Designing a minibinder against ParE

The target is the bacterial plasmid stabilization protein ParE: MTAYGLSLAAEDDLRGIWRYTYDTWGAEQADKYFDQIEACCDAVGAGRARYKSFSALPDGVQIHRCERHYIVWLVGERPIIIAILHERMDFVQRLKDRF

The starting binder is: QFSEDDFRSIYEAFLEIIRRLAEYPENRPLAIRLLESALDKMKNSPNFDEPIYRDYEALLESVRQ

Predicted complex (target, then binder):
Amino acid sequence: MTAYGLSLAAEDDLRGIWRYTYDTWGAEQADKYFDQIEACCDAVGAGRARYKSFSALPDGVQIHRCERHYIVWLVGERPIIIAILHERMDFVQRLKDRF
Amino acid sequence: QFSEDDFRSIYEAFLEIIRRLAEYPENRPLAIRLLESALDKMKNSPNFDEPIYRDYEALLESVRQ
Repeated sequence: MTAYGLSLAAEDDLRGIWRYTYDTWGAEQADKYFDQIEACCDAVGAGRARYKSFSALPDGVQIHRCERHYIVWLVGERPIIIAILHERMDFVQRLKDRF
Repeated sequence: QFSEDDFRSIYEAFLEIIRRLAEYPENRPLAIRLLESALDKMKNSPNFDEPIYRDYEALLESVRQ
């Protein structure tokens, strides 16, 4: 059991990330990038992830950029990751412009 | 230092995140919880935006069906 949970949507996000990276740069790069994403997820589970909260979001929703993706999770004794979104997705781009 | 457009963009992005989450029936209870929390927070926010609030309401009704 990992220190964090994944919604089914987030599991699908992870699956898509590996597949895209594999198709684009091959298995070695896909494994390497996936390890980086997994390390960020582990940090979320351990309570060590840096994050940004927005007053617009429900209490307990936190977001952090990991490599080329944003990880979105719900705080708790065991955090639940609900999305892992590529930075170039249209609606995700709007989050980058907050700063 | 956020403008009203900045808050609207955050609300719209998060709505899409919830919509994607709700595509999985197993996540429906979680999606409902998030929508209810977001609606409550918007109602008490100085940046209240009725069109966005209505969009969240519509999704919540859809997910509950």

All structures here are computer models, and all binding outcomes are predictions drawn from them, not measurements.

1. Is the binder mutation A13→E worth making for tighter predicted binding? No, it is predicted to bind worse than the template, the best design so far, which here is the starting binder. Alanine in the binder's first helix rests against target L95. Glutamate trades that contact for F91 and brings its negative charge close to target D90, so repulsion is a likely cause of the loss.

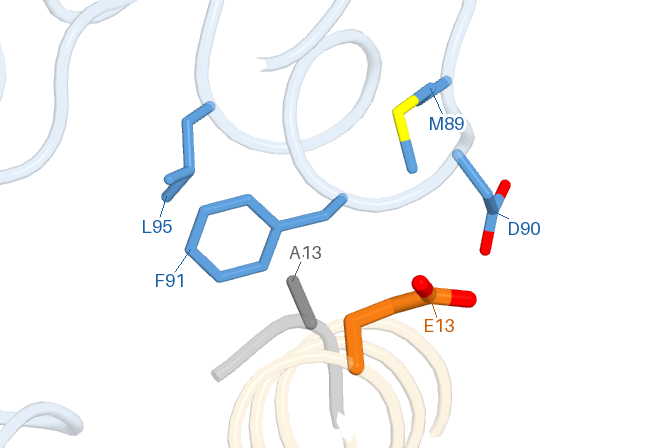
A13→E is shown near target D90, F91 and L95, with the old side chain gray, the new one orange and target residues blue. These views use one predicted model apiece and draw its polar contacts as dashes; the discussion ignores those that don't recur across predictions.

2. Does L34→M help or hurt? It is predicted to hurt badly. Leucine in the binder's second helix packs against L74 on a target strand. With methionine, the model cannot place the binder reliably. The branched leucine may fit better than a long, flexible chain, but there are no trustworthy new contacts to confirm this.

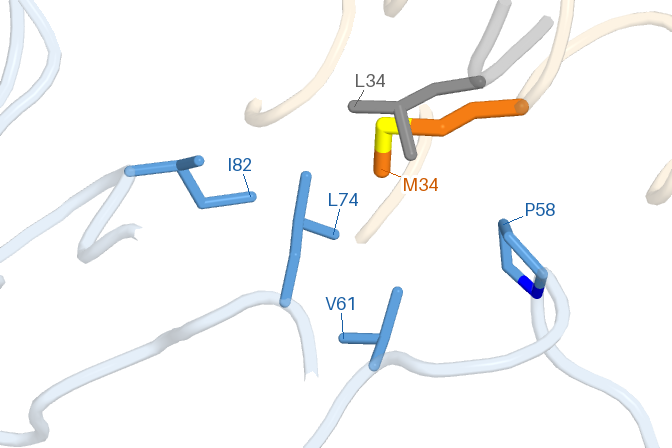
L34→M is shown with target P58, V61, L74 and I82.

3. What is the net effect of combining I10→N and E16→Y? A net loss in binding is predicted. Binder I10 lies against the nonpolar target residues F54, A56, L57 and L95, whereas asparagine only grazes A56. Position 16 moves from target F91 to R98, and the binder shifts on the target. Putting a polar amide in a greasy patch is a plausible cost, although this candidate cannot separate the two mutations.

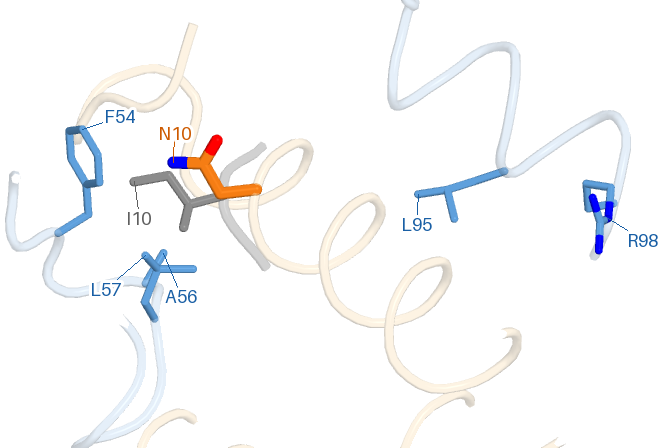
I10→N is shown with target F54, A56, L57, L95 and R98.

4. How would you characterise the effect of F14→V? It is unfavourable, with binding expected to suffer. The phenylalanine ring in the binder's first helix covers target L57, P58 and V61, while valine reaches only P58. Valine is hydrophobic too, but it seems too short to fill this space.

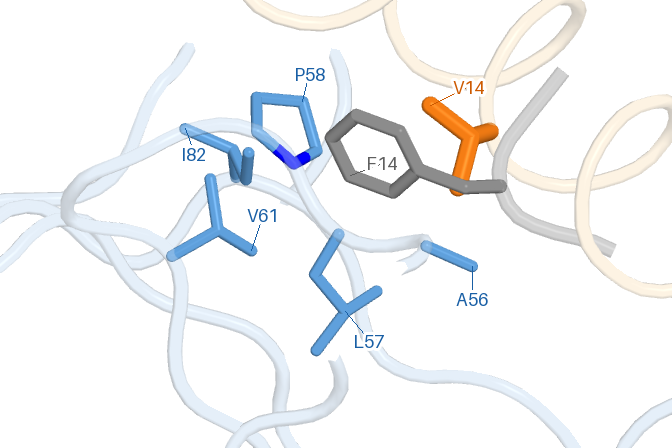
F14→V is shown with target A56, L57, P58, V61 and I82.

5. Does A13→M tend to improve or spoil binding? It improves predicted binding, and this candidate becomes the template. Methionine keeps alanine's contact with target L95 and extends to I63, L85 and F91. Its long, uncharged side chain apparently fills hydrophobic space that alanine leaves empty, without the charge that glutamate brings near target D90.

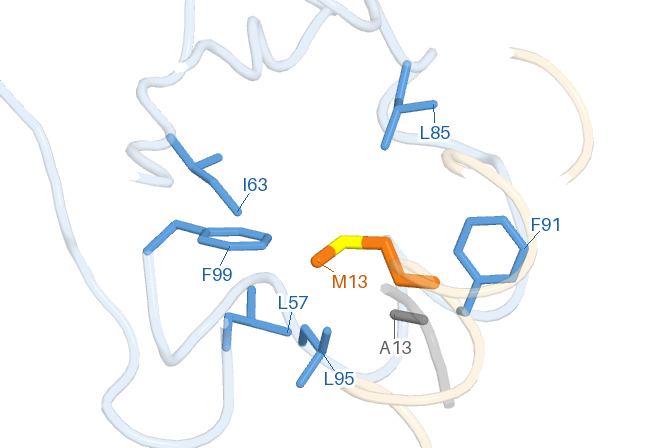
A13→M is shown with target L57, I63, L85, F91, L95 and F99.

6. Is it true that F14→V, now made alongside M13, is expected to bind more poorly than the template? Yes, that is the prediction. Valine again keeps target P58 and gives up L57 and V61, and binder I10 also loses touch with L57. The extra packing at position 13 does not appear to make the neighbouring ring dispensable.

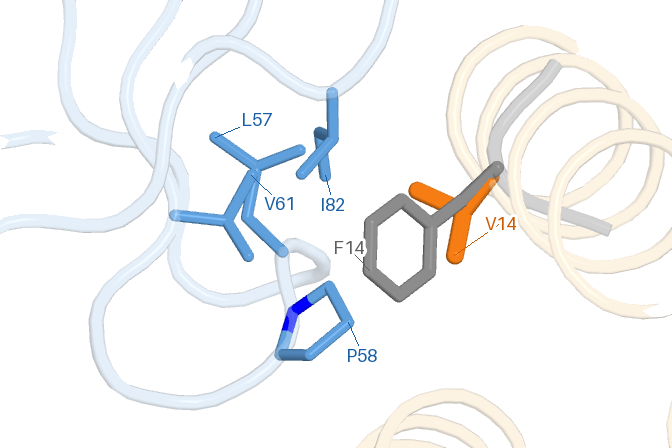
F14→V is shown with target L57, P58, V61 and I82.

7. Is a candidate with M13→Y and F14→I worth synthesizing? No, it is expected to bind much worse. Tyrosine keeps target L85, meets Y70 and hydrogen bonds to the backbone of E87, but abandons I63, F91 and L95. Isoleucine holds target L57 and P58 without reaching V61, and the binder settles in a different position. Both mutations give up hydrophobic contacts, so either or both could be responsible.

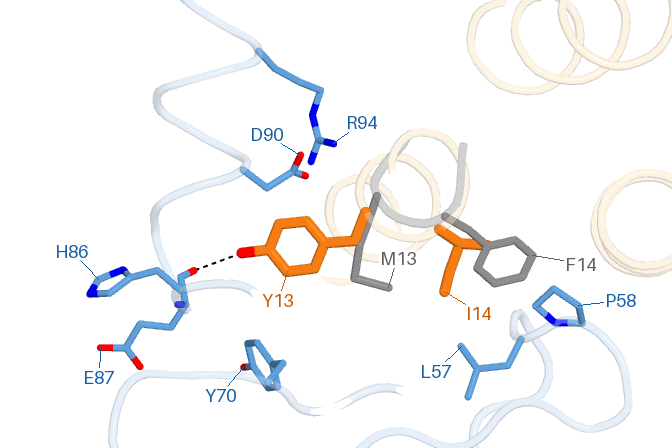
M13→Y and F14→I are shown with target L57, P58, Y70, H86, E87, D90 and R94.

8. Do Y11→N and L30→F together help or hurt? They hurt predicted binding severely. In the template, binder Y11 leans on target A56, and L30 in the second helix sits against target L74. The candidate has no dependable modelled arrangement on the target. A bulky ring might crowd L74, or the loss of tyrosine might matter, but the cause stays unresolved.

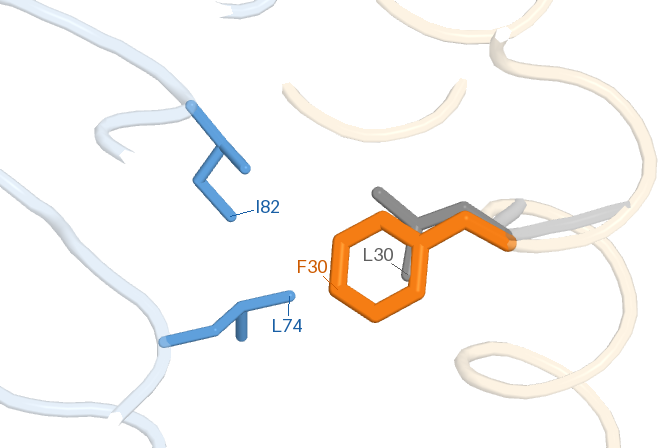
L30→F is shown near target L74 and I82, with the candidate laid onto the earlier design's pose.

9. What is the net effect of F14→L with E26→S? The model predicts a large net loss. Leucine at 14 retains target P58 but misses L57 and V61, just as valine does. At the start of the binder's second helix, glutamate lies against target L8, which the shorter serine hardly reaches. Packing thins in two separate places, and the share due to each is unknown.

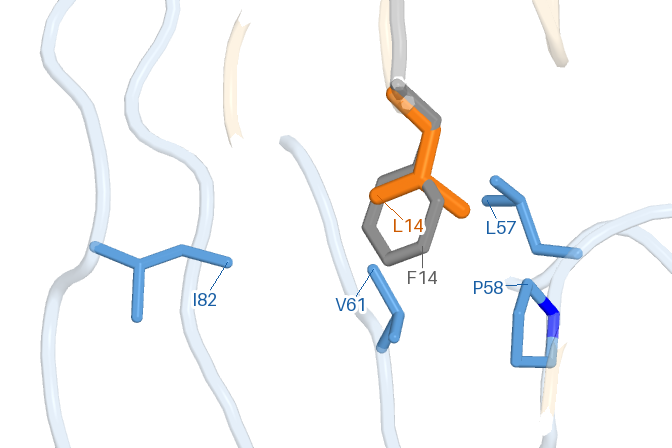
F14→L is shown with target L57, P58, V61 and I82.

10. How would you characterise the effect of F14→H? It is strongly unfavourable for predicted binding. Phenylalanine's packing on target L57, P58 and V61 gives way to a complex too uncertain to interpret. Histidine offers a ring, but a smaller and more polar one. Taken with the valine results, this suggests that the site needs both size and hydrophobicity.

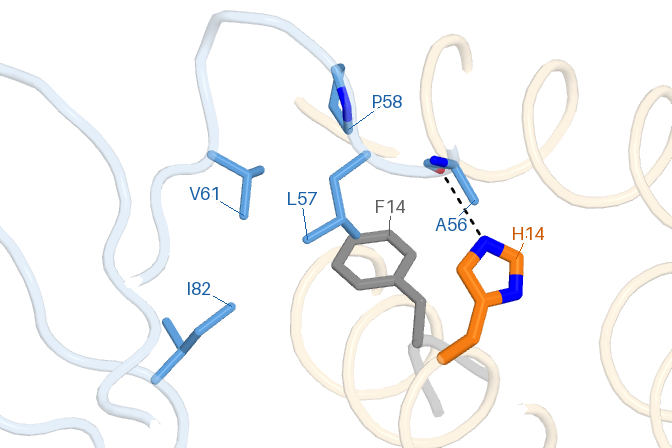
F14→H is shown with target A56, L57, P58, V61 and I82.

11. Does N27→D tend to improve or spoil binding? It is expected to improve it, so D27 joins M13 in the template. Asparagine in the binder's second helix only brushes target S7, L8 and A9. Aspartate packs against S7 and L8 and hydrogen bonds to the backbone of L8 and A9. These residues begin a target helix, where exposed backbone NH groups are good partners for a carboxylate, which may explain the gain. Binder R20 also forms a salt bridge with target D12.

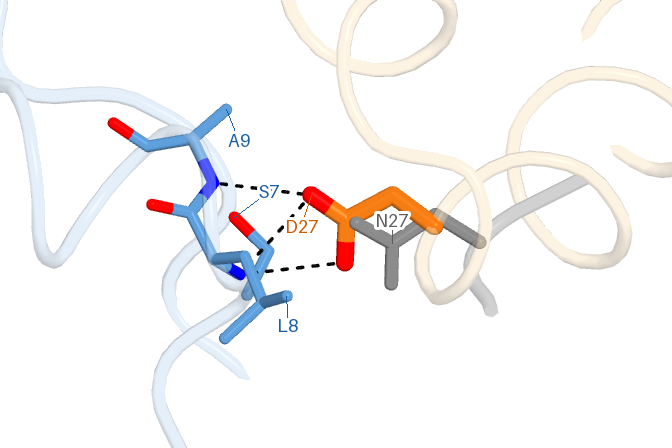
N27→D is shown with target S7, L8 and A9.

12. Is it true that a candidate with L21→A and Y24→F is expected to bind more poorly than the template? No, predicted binding is comparable, and the template stays. Alanine gives up leucine's contact with target I82 and just skims A9. In the loop between the binder's helices, phenylalanine keeps tyrosine's packing on target L8, A9 and D12 but cannot hydrogen bond to D12. Neither lost interaction seems essential, unless the mutations offset each other.

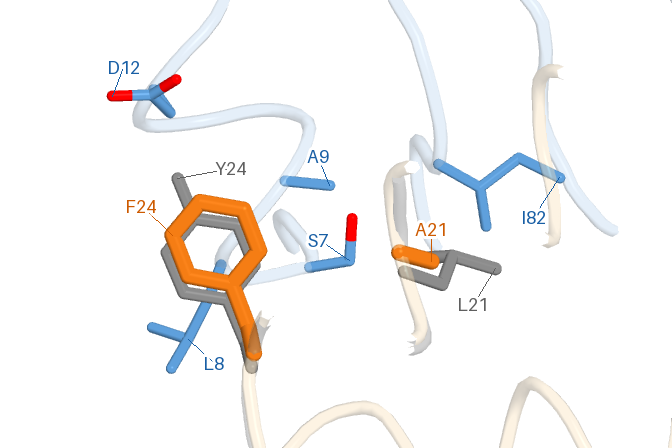
L21→A and Y24→F are shown with target S7, L8, A9, D12 and I82.

13. Is the combination of D6→E and I17→M worth making? No, its predicted binding is weaker. Glutamate, just before the binder's first helix, preserves the salt bridge to target R98 and adds contact with L95. Methionine keeps isoleucine's contacts with target V72, I82 and A83 but loses L85, while binder L30 and L34 both come away from target L74. Poorer packing on the target's strands may be the cost, though neither mutation is tested alone.

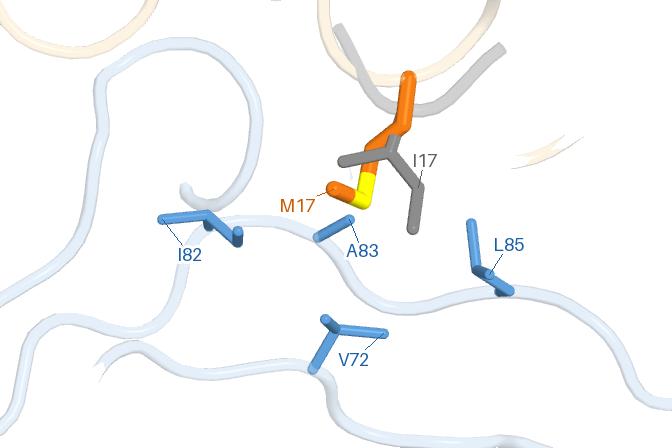
I17→M is shown with target V72, I82, A83 and L85.

14. Does Y24→H help or hurt? Neither, by the prediction, so Y24 stays. Like tyrosine, histidine packs on target L8 and A9 and hydrogen bonds to D12, although binder R20 loses its salt bridge to D12. Together with the phenylalanine candidate, this suggests that the loop position accepts several kinds of ring.

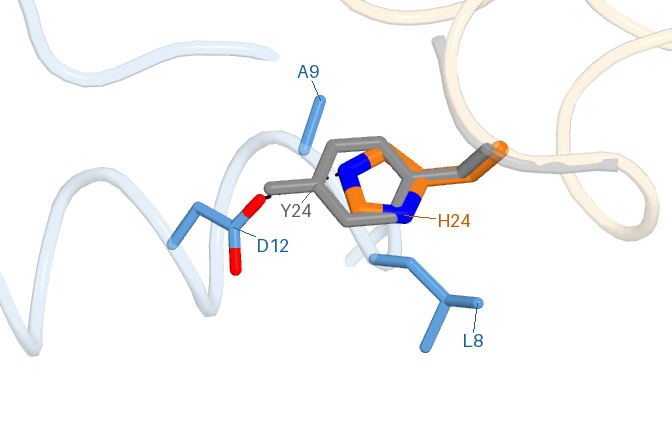
Y24→H is shown with target L8, A9 and D12.

15. What is the net effect of Q1→H? No net effect is predicted, and the template is unchanged. The binder's first residue makes a backbone hydrogen bond to target R98, whereas with histidine it scarcely meets R98. Chain ends are often mobile, which could be why this contact counts for little.

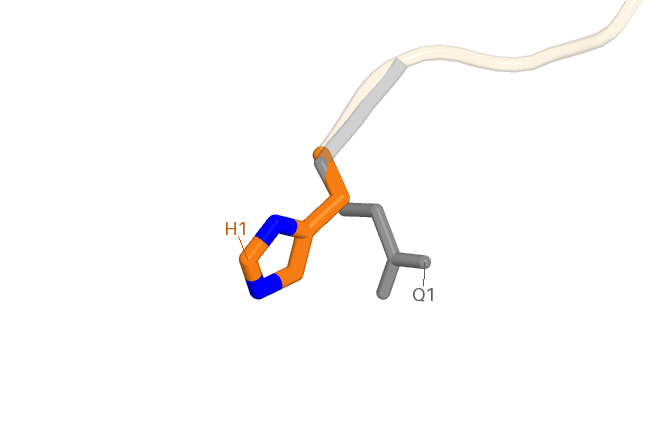
Q1→H is shown, with no target residue close enough to be drawn.

16. How would you characterise the effect of F7→P with E16→Y? It is favourable: predicted binding improves, and both mutations are kept. Proline, at the start of the binder's first helix, largely gives up phenylalanine's contact with target A56. Where glutamate touches only target F91, tyrosine spreads across L85, M89, F91, R94 and L95 and hydrogen bonds to R94. Binder F2 also moves from target R98 to I63, Y70 and F91. Tyrosine's broad packing is an appealing explanation, but the credit belongs to the pair. The same E16→Y accompanies a predicted loss in candidate 3, where it meets R98 instead, so its value may depend on the rest of the binder.

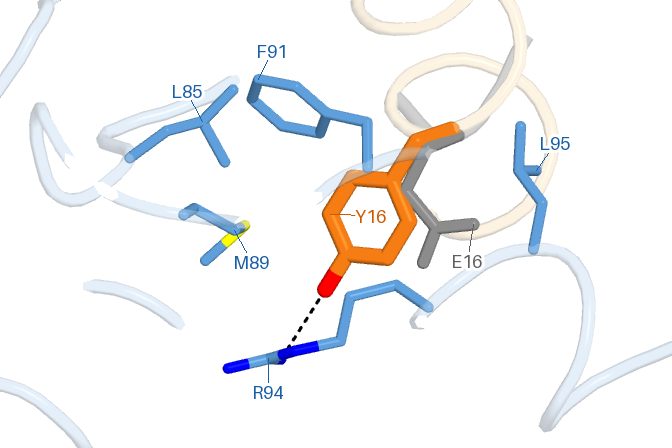
E16→Y is shown with target L85, M89, F91, R94 and L95.

The best design overall carries F7→P, A13→M, E16→Y and N27→D. Its interface is modelled with confidence, and it is predicted to bind far better than the starting binder.

Its sequence is: QFSEDDPRSIYEMFLYIIRRLAEYPEDRPLAIRLLESALDKMKNSPNFDEPIYRDYEALLESVRQ

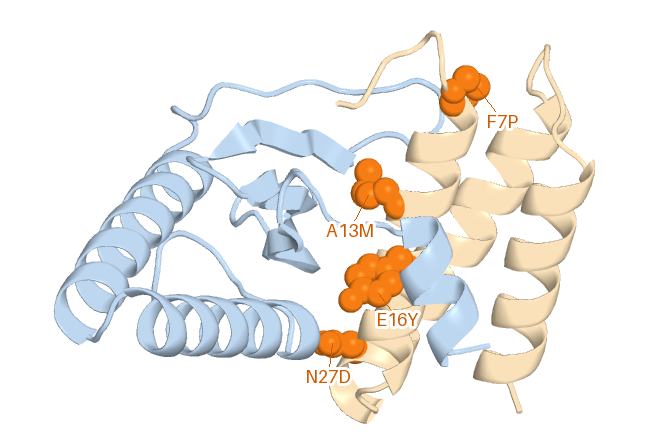
The final complex is shown with the target pale blue, the binder pale orange and the side chains that differ from the start as orange spheres.

Against ParE, the predictions favor a binder whose first helix presents a well-filled hydrophobic face. The clearest preferences are phenylalanine at 14, covering target L57, P58 and V61, and a long nonpolar side chain such as methionine at 13, against target L85 and F91. Evidence from paired mutations also supports keeping I10 against the target's F54–L57 loop and I17 against its strands, and combining Y16 with P7.

In the second helix, the predictions favor aspartate at 27 to meet the backbone of target L8 and A9, and leucine at 34 and probably 30, near target L74. Position 1 and the choice of ring at 24 look more forgiving. The predictions argue against a negative charge at 13 near target D90, smaller or more polar residues at 14, and methionine at 34.